# Nanobody mutations at the helix face of a TusA-family protein

The target is a sulfurtransferase TusA family protein from a Deltaproteobacteria bacterium; the sequence shown may be one domain of it. The binder is a nanobody. Residues are numbered sequentially along each chain as shown.

Target sequence: MNPPDETLDLTGVPCPQNAARTLMLLARMDSGEVLELIIDDGEPISLVPESIEDEGHEILSQEQLPDGRWRLRVQVD

Starting binder sequence: QVQLVESGGGLVQAGGSLRLSCAASGFTSDSYIVYWYRQAPGKEREWVAAIDTGVGVTEYADSVKGRFTISRDNAKNTVYLQMNSLKPEDTAVYYCYVRRGSEYWGQGTQVTVSA

Modelled complex:
């Protein structure tokens, strides 16, 4: 698996602040770059992926970590 | 149709202040992210600051932290960039930008900071 171009750890950050911060970072990245994003289980994994896709970015993978958090890899549109 | 109009640019001496405005219209949602970018002659366009108009979350480039403040007036659909302690290296055309399915750029407003 290729290393990401950026990482963002949003552990403990609730919706909608977590989605806003994710979208702000994605918009500053170049098309085709990959962000590795960490978010909590629950509302974050339910809503943040939708926000990402609504902006036109592609979610390459969603993996739940042993501690329950989620690791997403997002390709910038 | 979506429209972004910047204003407030001008000529100012180093150490001075300016406030830029970005008036937005045509958006169907009450929440979107407004970005400020700038482009100096001979340089690539660079991000400066961003604000989510619904949530109020803000972010700043390191080069402007502590000097620039982004804010919003949702009643006017306007985002402001307050620029304090201006330096000659802040000289650039400043653009507001929104990404919402498509990319929307304003026309730009010139900021010139003299030594």
């Amino acid at each position: 698996m290729n290393p990401p171009d950026e990482t963002l750890d949003l552990t403990g950050v609730p919706c909608p602040q977590n989605a806003a911060r994710t979208l702000m970072l994605l918009a500053r990245m170049d098309s085709g770059e990959v962000l590795e994003l960490i978010i909590d289980d629950g509302e974050p994994i339910s809503l943040v992926p939708e926000s990402i896709e609504d902006e036109g970015h592609e979610i390459l993978s969603q993996e739940q970590l042993p501690d329950g958090r989620w690791r997403l890899r997002v390709q910038v549109d | 149709q979506v429209q972004l109009v910047e204003s407030g640019g001008g000529l100012v001496q180093a150490g001075g202040s300016l406030r830029l405005s970005c008036a937005a219209s045509g958006f169907t949602s009450d929440s979107y992210i407004v970005y400020w970018y700038r482009q100096a002659p001979g340089k690539e366009r660079e991000w400066v600051a961003a604000i989510d108009t619904g949530v109020g979350v803000t972010e700043y480039a390191d080069s402007v932290k502590g000097r620039f403040t982004i804010s919003r007036d949702n009643a006017k659909n306007t985002v402001y960039l307050q620029m304090n302690s201006l330096k000659p290296e802040d000289t650039a055309v400043y653009y507001c930008y929104v990404r919402r399915g498509s990319e929307y750029w304003g026309q730009g407003t010139q900021v010139t900071v003299s030594a």

All effects on binding described here, and all structures, were computed by a prediction model; none was measured in the laboratory.

## The site

The binder sat mainly on a target helix, touching P16, Q17, A20, R21, L23, M24, A27 and R28. Around A20, L23, M24 and A27 this surface is largely greasy, with the positive charges of R21 and R28 beside it. E55, H57 and D77 add polar and charged groups at one edge.

In the starting binder, I33 and Y35 (CDR1) covered L23, M24 and A27, and Y35 also hydrogen-bonded to the backbone of L23. In CDR2, A50 lay against M24, D52 against A20, V55 against P16 and Q17, and V57 against Q17, A20 and M24, while E59 formed a salt bridge with R21. Framework residues Y37 and W47 reached A27 and R28. In CDR3, R99 formed a salt bridge with D77.

Each trial changed the best design so far, called the reference. Mutations joined the reference only when the variant was predicted to be better.

## Trial 1: I33P/Y35R/G101E

Against the target, the I33P/Y35R/G101E variant was predicted to perform worse than the reference, which stayed as it was. I33 and Y35 had covered L23, M24 and A27; G101 had no steady contact. The variant's placement was too uncertain to read new contacts. A likely factor is that Y35R put a positive charge over a greasy patch, though the three mutations cannot be separated.

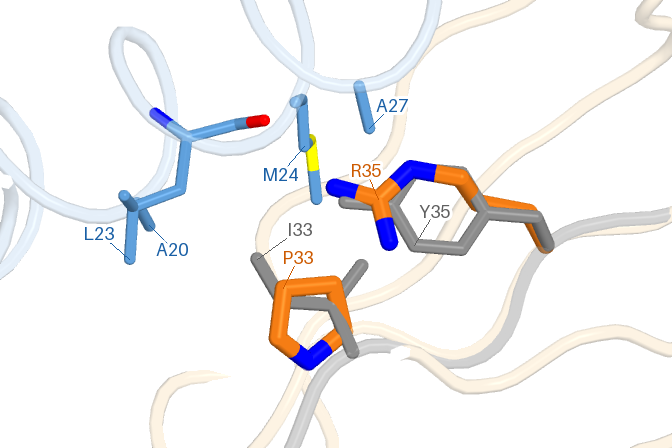
I33P and Y35R near target residues A20, L23, M24 and A27, with the old side chains gray, the new ones orange and the target blue; the variant is laid onto the earlier pose. The close-ups each come from a single predicted structure, whose polar contacts are dashed; the description keeps to bonds found in a majority of the models.

## Trial 2: E59P/R99L

In the presence of E59P/R99L, predicted binding to the target appeared diminished, and the reference was kept. E59 had paired with R21 and R99 with D77, both through opposite charges. Proline and leucine carry no charge, so neither can form a salt bridge, which probably contributed. No dependable pose showed what replaced those contacts.

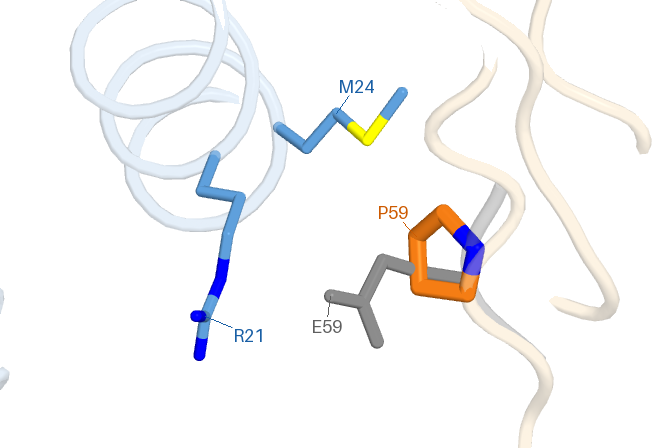
E59P near target residues R21 and M24, with the variant laid onto the earlier pose.

## Trial 3: D52N/R99Y

There was reason to expect that D52N/R99Y made binding to the target weaker, so neither mutation was carried forward. D52 had rested against A20, and R99 had held its salt bridge with D77. Tyrosine is neutral and could not keep that charge pairing, a plausible part of the loss. The variant's own contacts could not be established.

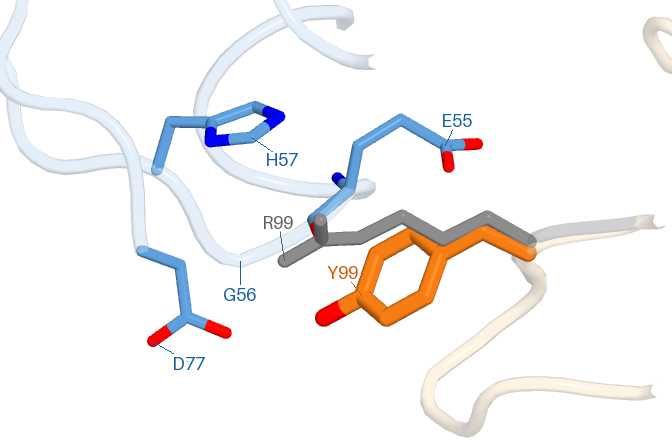
R99Y near target residues E55, G56, H57 and D77, with the variant laid onto the earlier pose.

## Trial 4: A50G/E103K

Introduced into this binder, A50G/E103K was predicted to be an improvement for binding, and both mutations entered the reference. G50 touched M24 only lightly, where A50 had made fuller contact. E103 had no steady contact, while K103 came just within reach of D77. Swapping a negative charge for a positive one near an aspartate may have helped, but A50G was not tested apart from it.

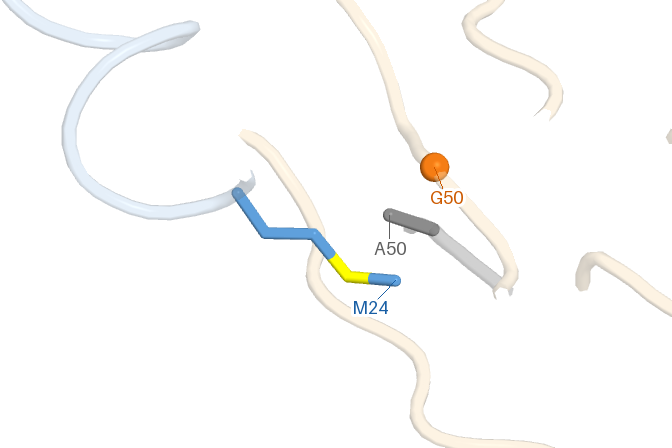
A50G near target residue M24.

## Trial 5: V57A/R99D

For V57A/R99D, the model expected binding to fall, and by a wide margin; the reference stood. V57 had lain against Q17, A20 and M24. R99, in the updated reference, contacted E55 and hydrogen-bonded to its backbone. R99D placed a negative charge near the acidic E55 and D77, where repulsion is a reasonable suspicion. The smaller A57 may also have covered less, but the pose was too unsure to tell.

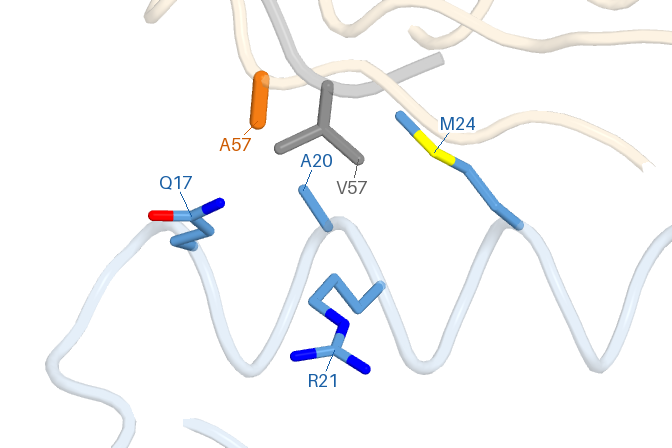
V57A near target residues Q17, A20, R21 and M24.

## Trial 6: G50I/V57Y/R99L

G50I/V57Y/R99L in the binder: by prediction, likely a much poorer binder than the reference, which was retained. G50 had only grazed M24, V57 had covered Q17, A20 and M24, and R99 had held E55. Two of the new side chains are much bulkier than the old ones, and crowding in CDR2 is one possible cause. R99L also gave up a hydrogen-bonding side chain. No reliable contacts were available to weigh these effects.

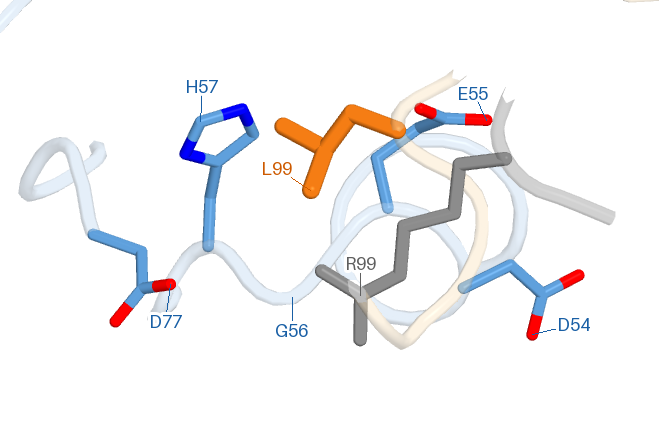
R99L near target residues D54, E55, G56, H57 and D77.

## Trial 7: G50S/I51K/D52N

Against the target, the G50S/I51K/D52N variant was predicted to perform much worse than the reference, so nothing was carried over. G50 and I51 had both touched M24 lightly, and D52 had sat against A20. I51K brought a charge towards the greasy M24, which may have been costly. The new arrangement could not be trusted, and the share of each mutation is unknown.

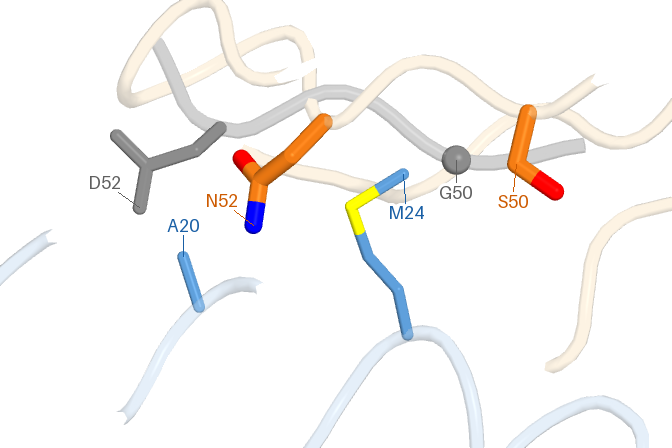
G50S and D52N near target residues A20 and M24.

## Trial 8: I33F/V57L

In the presence of I33F/V57L, predicted binding to the target appeared strongly diminished, and the reference remained in place. I33 had covered A20, L23 and M24, and V57 had covered Q17, A20 and M24. Both replacements are still greasy but larger, so the problem may have been fit rather than polarity. Without a credible pose, this stays a guess.

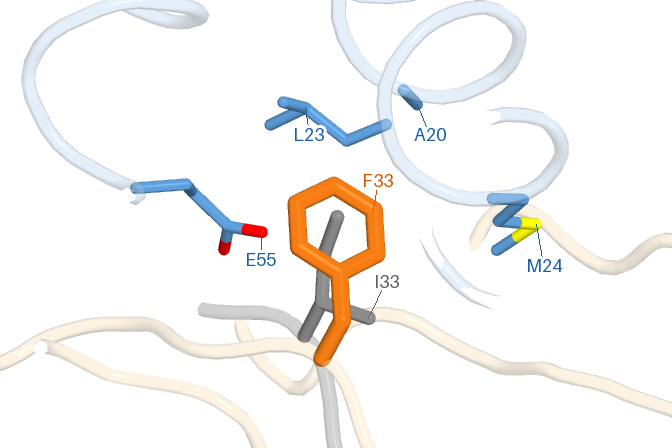
I33F near target residues A20, L23, M24 and E55.

## Trial 9: Y35L/D52A/R100Q

There was reason to expect that Y35L/D52A/R100Q made binding to the target much stronger, and all three mutations joined the reference. Y35 had rested on A27; L35 covered both A27 and R28. D52 had lain against A20, whereas A52 lay against M24. R100 had no steady contact, and Q100 only brushed E55. The unchanged R99 also gained contact with A27. Replacing polar or charged side chains with greasy ones at 35 and 52 probably suited this surface, though the trial does not say which mutation mattered most.

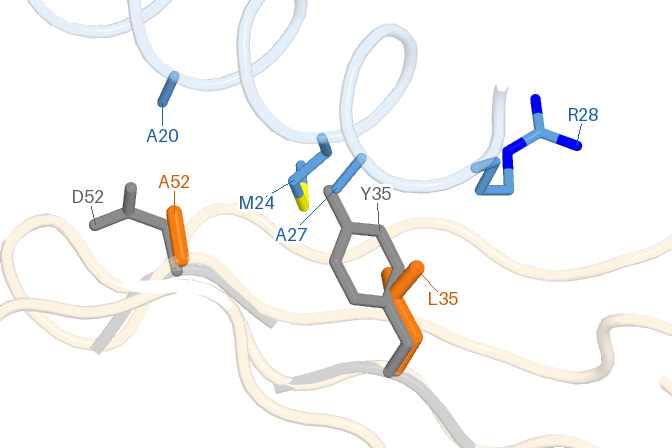
Y35L and D52A near target residues A20, M24, A27 and R28, with the old binder laid onto the new pose.

## Trial 10: V34A/R99Q

Introduced into this binder, V34A/R99Q was predicted to be an improvement for binding, and both mutations were kept. Position 34 had no steady target contact before or after. R99 had contacted A27, hydrogen-bonded to the backbone of E55 and formed salt bridges with E55 and D77. Q99 kept A27 and hydrogen-bonded to H57 instead, while A52 lost its contact with M24. On paper the binder gave up more than it gained, so the contacts do not explain the result.

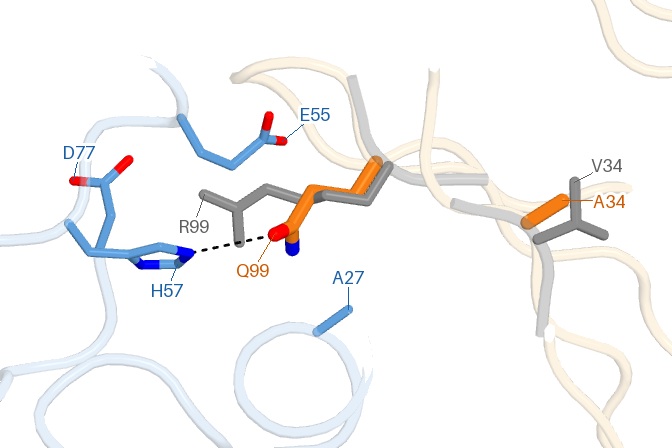
V34A and R99Q near target residues A27, E55, H57 and D77.

## Trial 11: A52I/Q99N/G101Y

For A52I/Q99N/G101Y, the model expected binding to fall sharply, and the reference was unchanged. I52 kept A20 and added M24, but N99, with a shorter side chain than Q99, merely skimmed A27 and lost the hydrogen bond to H57. Y101 lost the backbone hydrogen bond that G101 had made to E55. Elsewhere, I33 lost M24, L35 lost A27 and V55 lost P16, while K103 gained a salt bridge with D30. The broad losses suggest that the binder had shifted.

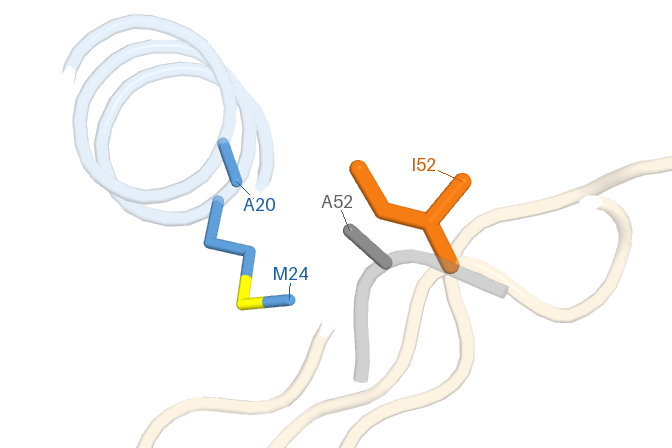
A52I near target residues A20 and M24.

## Trial 12: Y97A/K103L

Y97A/K103L in the binder: by prediction, likely a poorer binder than the reference, which was kept. Y97 had lain against A27, and A97 had no steady contact. K103 had hydrogen-bonded to the backbone of D77; L103, which cannot form such a bond through its side chain, only grazed A27. Losing both contacts fits the result, but their separate costs are unknown.

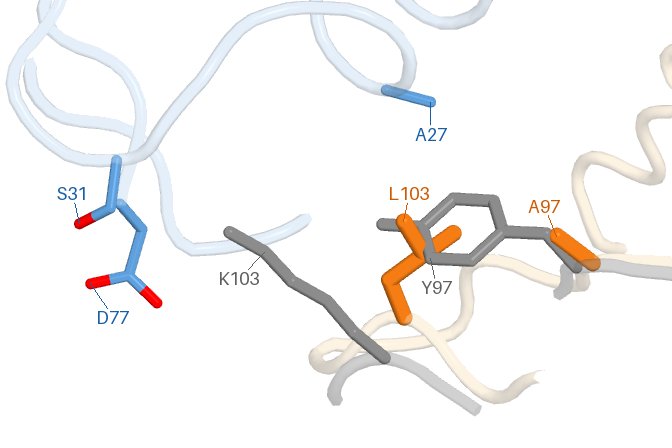
Y97A and K103L near target residues A27, S31 and D77.

## Trial 13: I33M/L35N

Against the target, the I33M/L35N variant was predicted to perform much worse than the reference, and neither mutation was adopted. M33 kept L23 and M24 and added A27. L35 had covered A27 and R28, but N35 held no steady contact, perhaps because a polar side chain suits this greasy spot poorly. Y97 also lost A27, and G101 lost its backbone hydrogen bond to E55. V57 gained R21, and A52 exchanged A20 for M24.

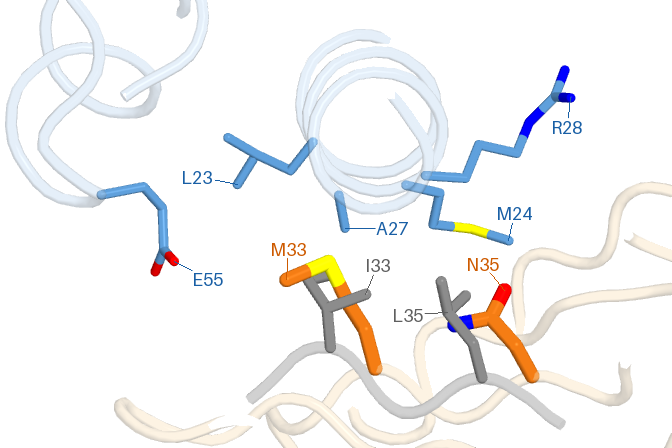
I33M and L35N near target residues L23, M24, A27, R28 and E55.

## Trial 14: I33N/A52Y/Y97F

In the presence of I33N/A52Y/Y97F, predicted binding to the target appeared strongly diminished, so the reference held. N33 kept L23 and M24, added A27 and hydrogen-bonded to the backbone of L23. Y52 reached L23 and M24 as well as A20, and Q99 gained E55. Against that, F97 touched A27 only weakly and K103 lost its hydrogen bond to the backbone of D77. More contacts did not mean better predicted binding, and the contacts alone do not account for so large a drop.

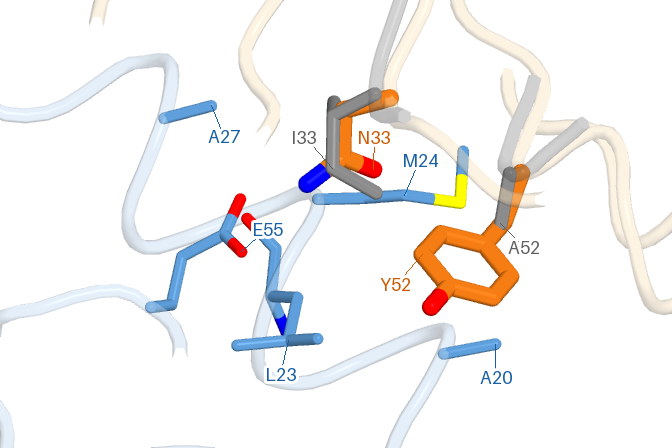
I33N and A52Y near target residues A20, L23, M24, A27 and E55.

## Trial 15: L35Y/A52N/Q99Y

There was reason to expect that L35Y/A52N/Q99Y made binding to the target much weaker, and the reference did not change. Y35 covered M24, A27 and R28 and hydrogen-bonded to the backbone of M24; N52 touched A20 and M24. Y99 kept A27 but lost the hydrogen bond to H57. The hydrogen bonds from G101 to E55 and from K103 to D77 also disappeared. Loss of these polar contacts at the edge may have outweighed the gains on the helix.

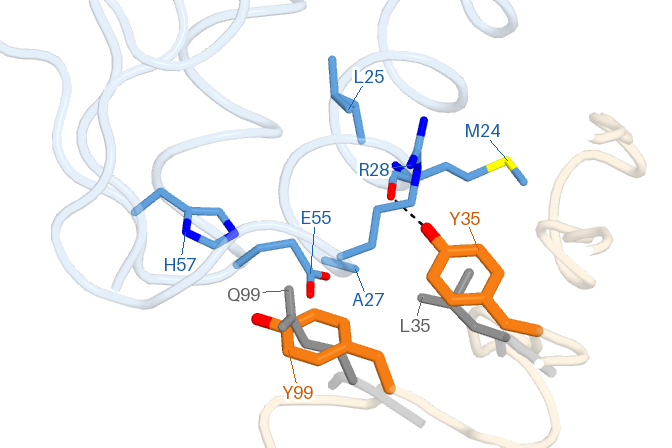
L35Y and Q99Y near target residues M24, L25, A27, R28, E55 and H57.

## Trial 16: L35N/T58S/K103E

Introduced into this binder, L35N/T58S/K103E was predicted to be a severe setback for binding, and the reference was left alone. L35 had covered A27 and R28, T58 had touched M24 lightly, and K103 had hydrogen-bonded to the backbone of D77. K103E put a negative charge back near an aspartate, where repulsion probably did not help. The new contacts could not be resolved, so the mutations cannot be ranked.

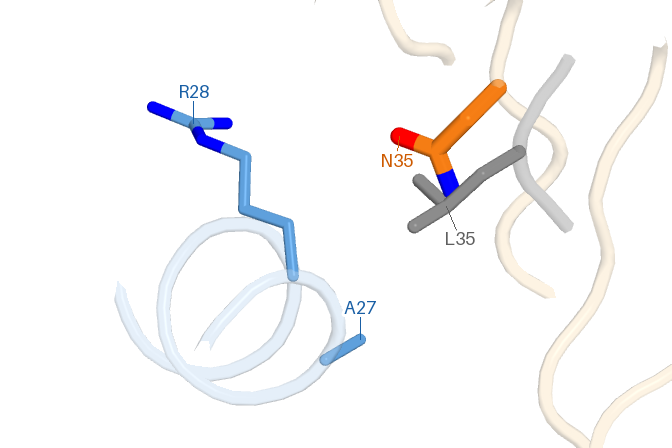
L35N near target residues A27 and R28.

## The overall best design

The best design was the reference set in trial 10, predicted to bind much better than the starting binder. It carries V34A, Y35L, A50G, D52A, R99Q, R100Q and E103K.

Final binder sequence: QVQLVESGGGLVQAGGSLRLSCAASGFTSDSYIALWYRQAPGKEREWVAGIATGVGVTEYADSVKGRFTISRDNAKNTVYLQMNSLKPEDTAVYYCYVQQGSKYWGQGTQVTVSA

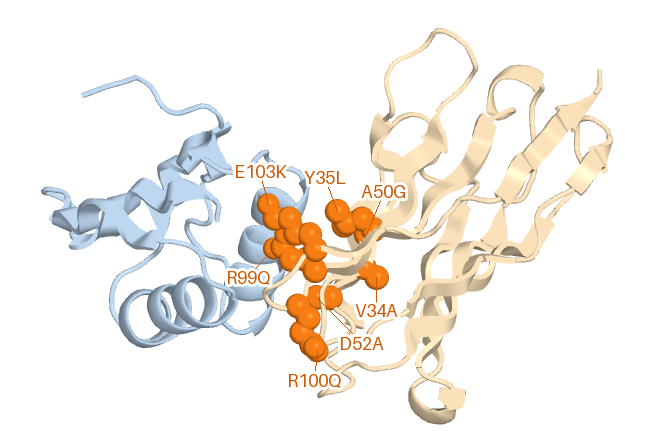
The whole final complex, with the target pale blue, the binder pale orange and the side chains that differ from the start shown as orange spheres.

## What this target wants from a binder

The predictions favor a greasy, closely fitted surface over the helix, with polar contacts at its edge. Every trial combined mutations, so these lessons describe patterns, not proven single effects.

Over L23, M24 and A27, I33 and L35 did best. Proline, phenylalanine, methionine and asparagine at 33 all appeared in poorer variants, as did arginine and asparagine at 35; tyrosine at 35 gave way to leucine. In CDR2, V57 suited Q17, A20 and M24 better than alanine, leucine or tyrosine did in their combinations. Small residues were favored at 50 and 52, with G50 and A52 in the best design; larger or more polar replacements there came with losses. E59 is worth keeping for its charge pairing with R21, though only proline was tried in its place.

At the edge, Q99 joined A27 and H57, Y97 covered A27, G101 offered a backbone hydrogen bond to E55, and K103 reached the backbone of D77. The predictions advise against negative charge at 99 or 103, close to E55 and D77. They also caution against judging a variant by its number of contacts: several gained contacts on the helix and were still predicted to bind much worse.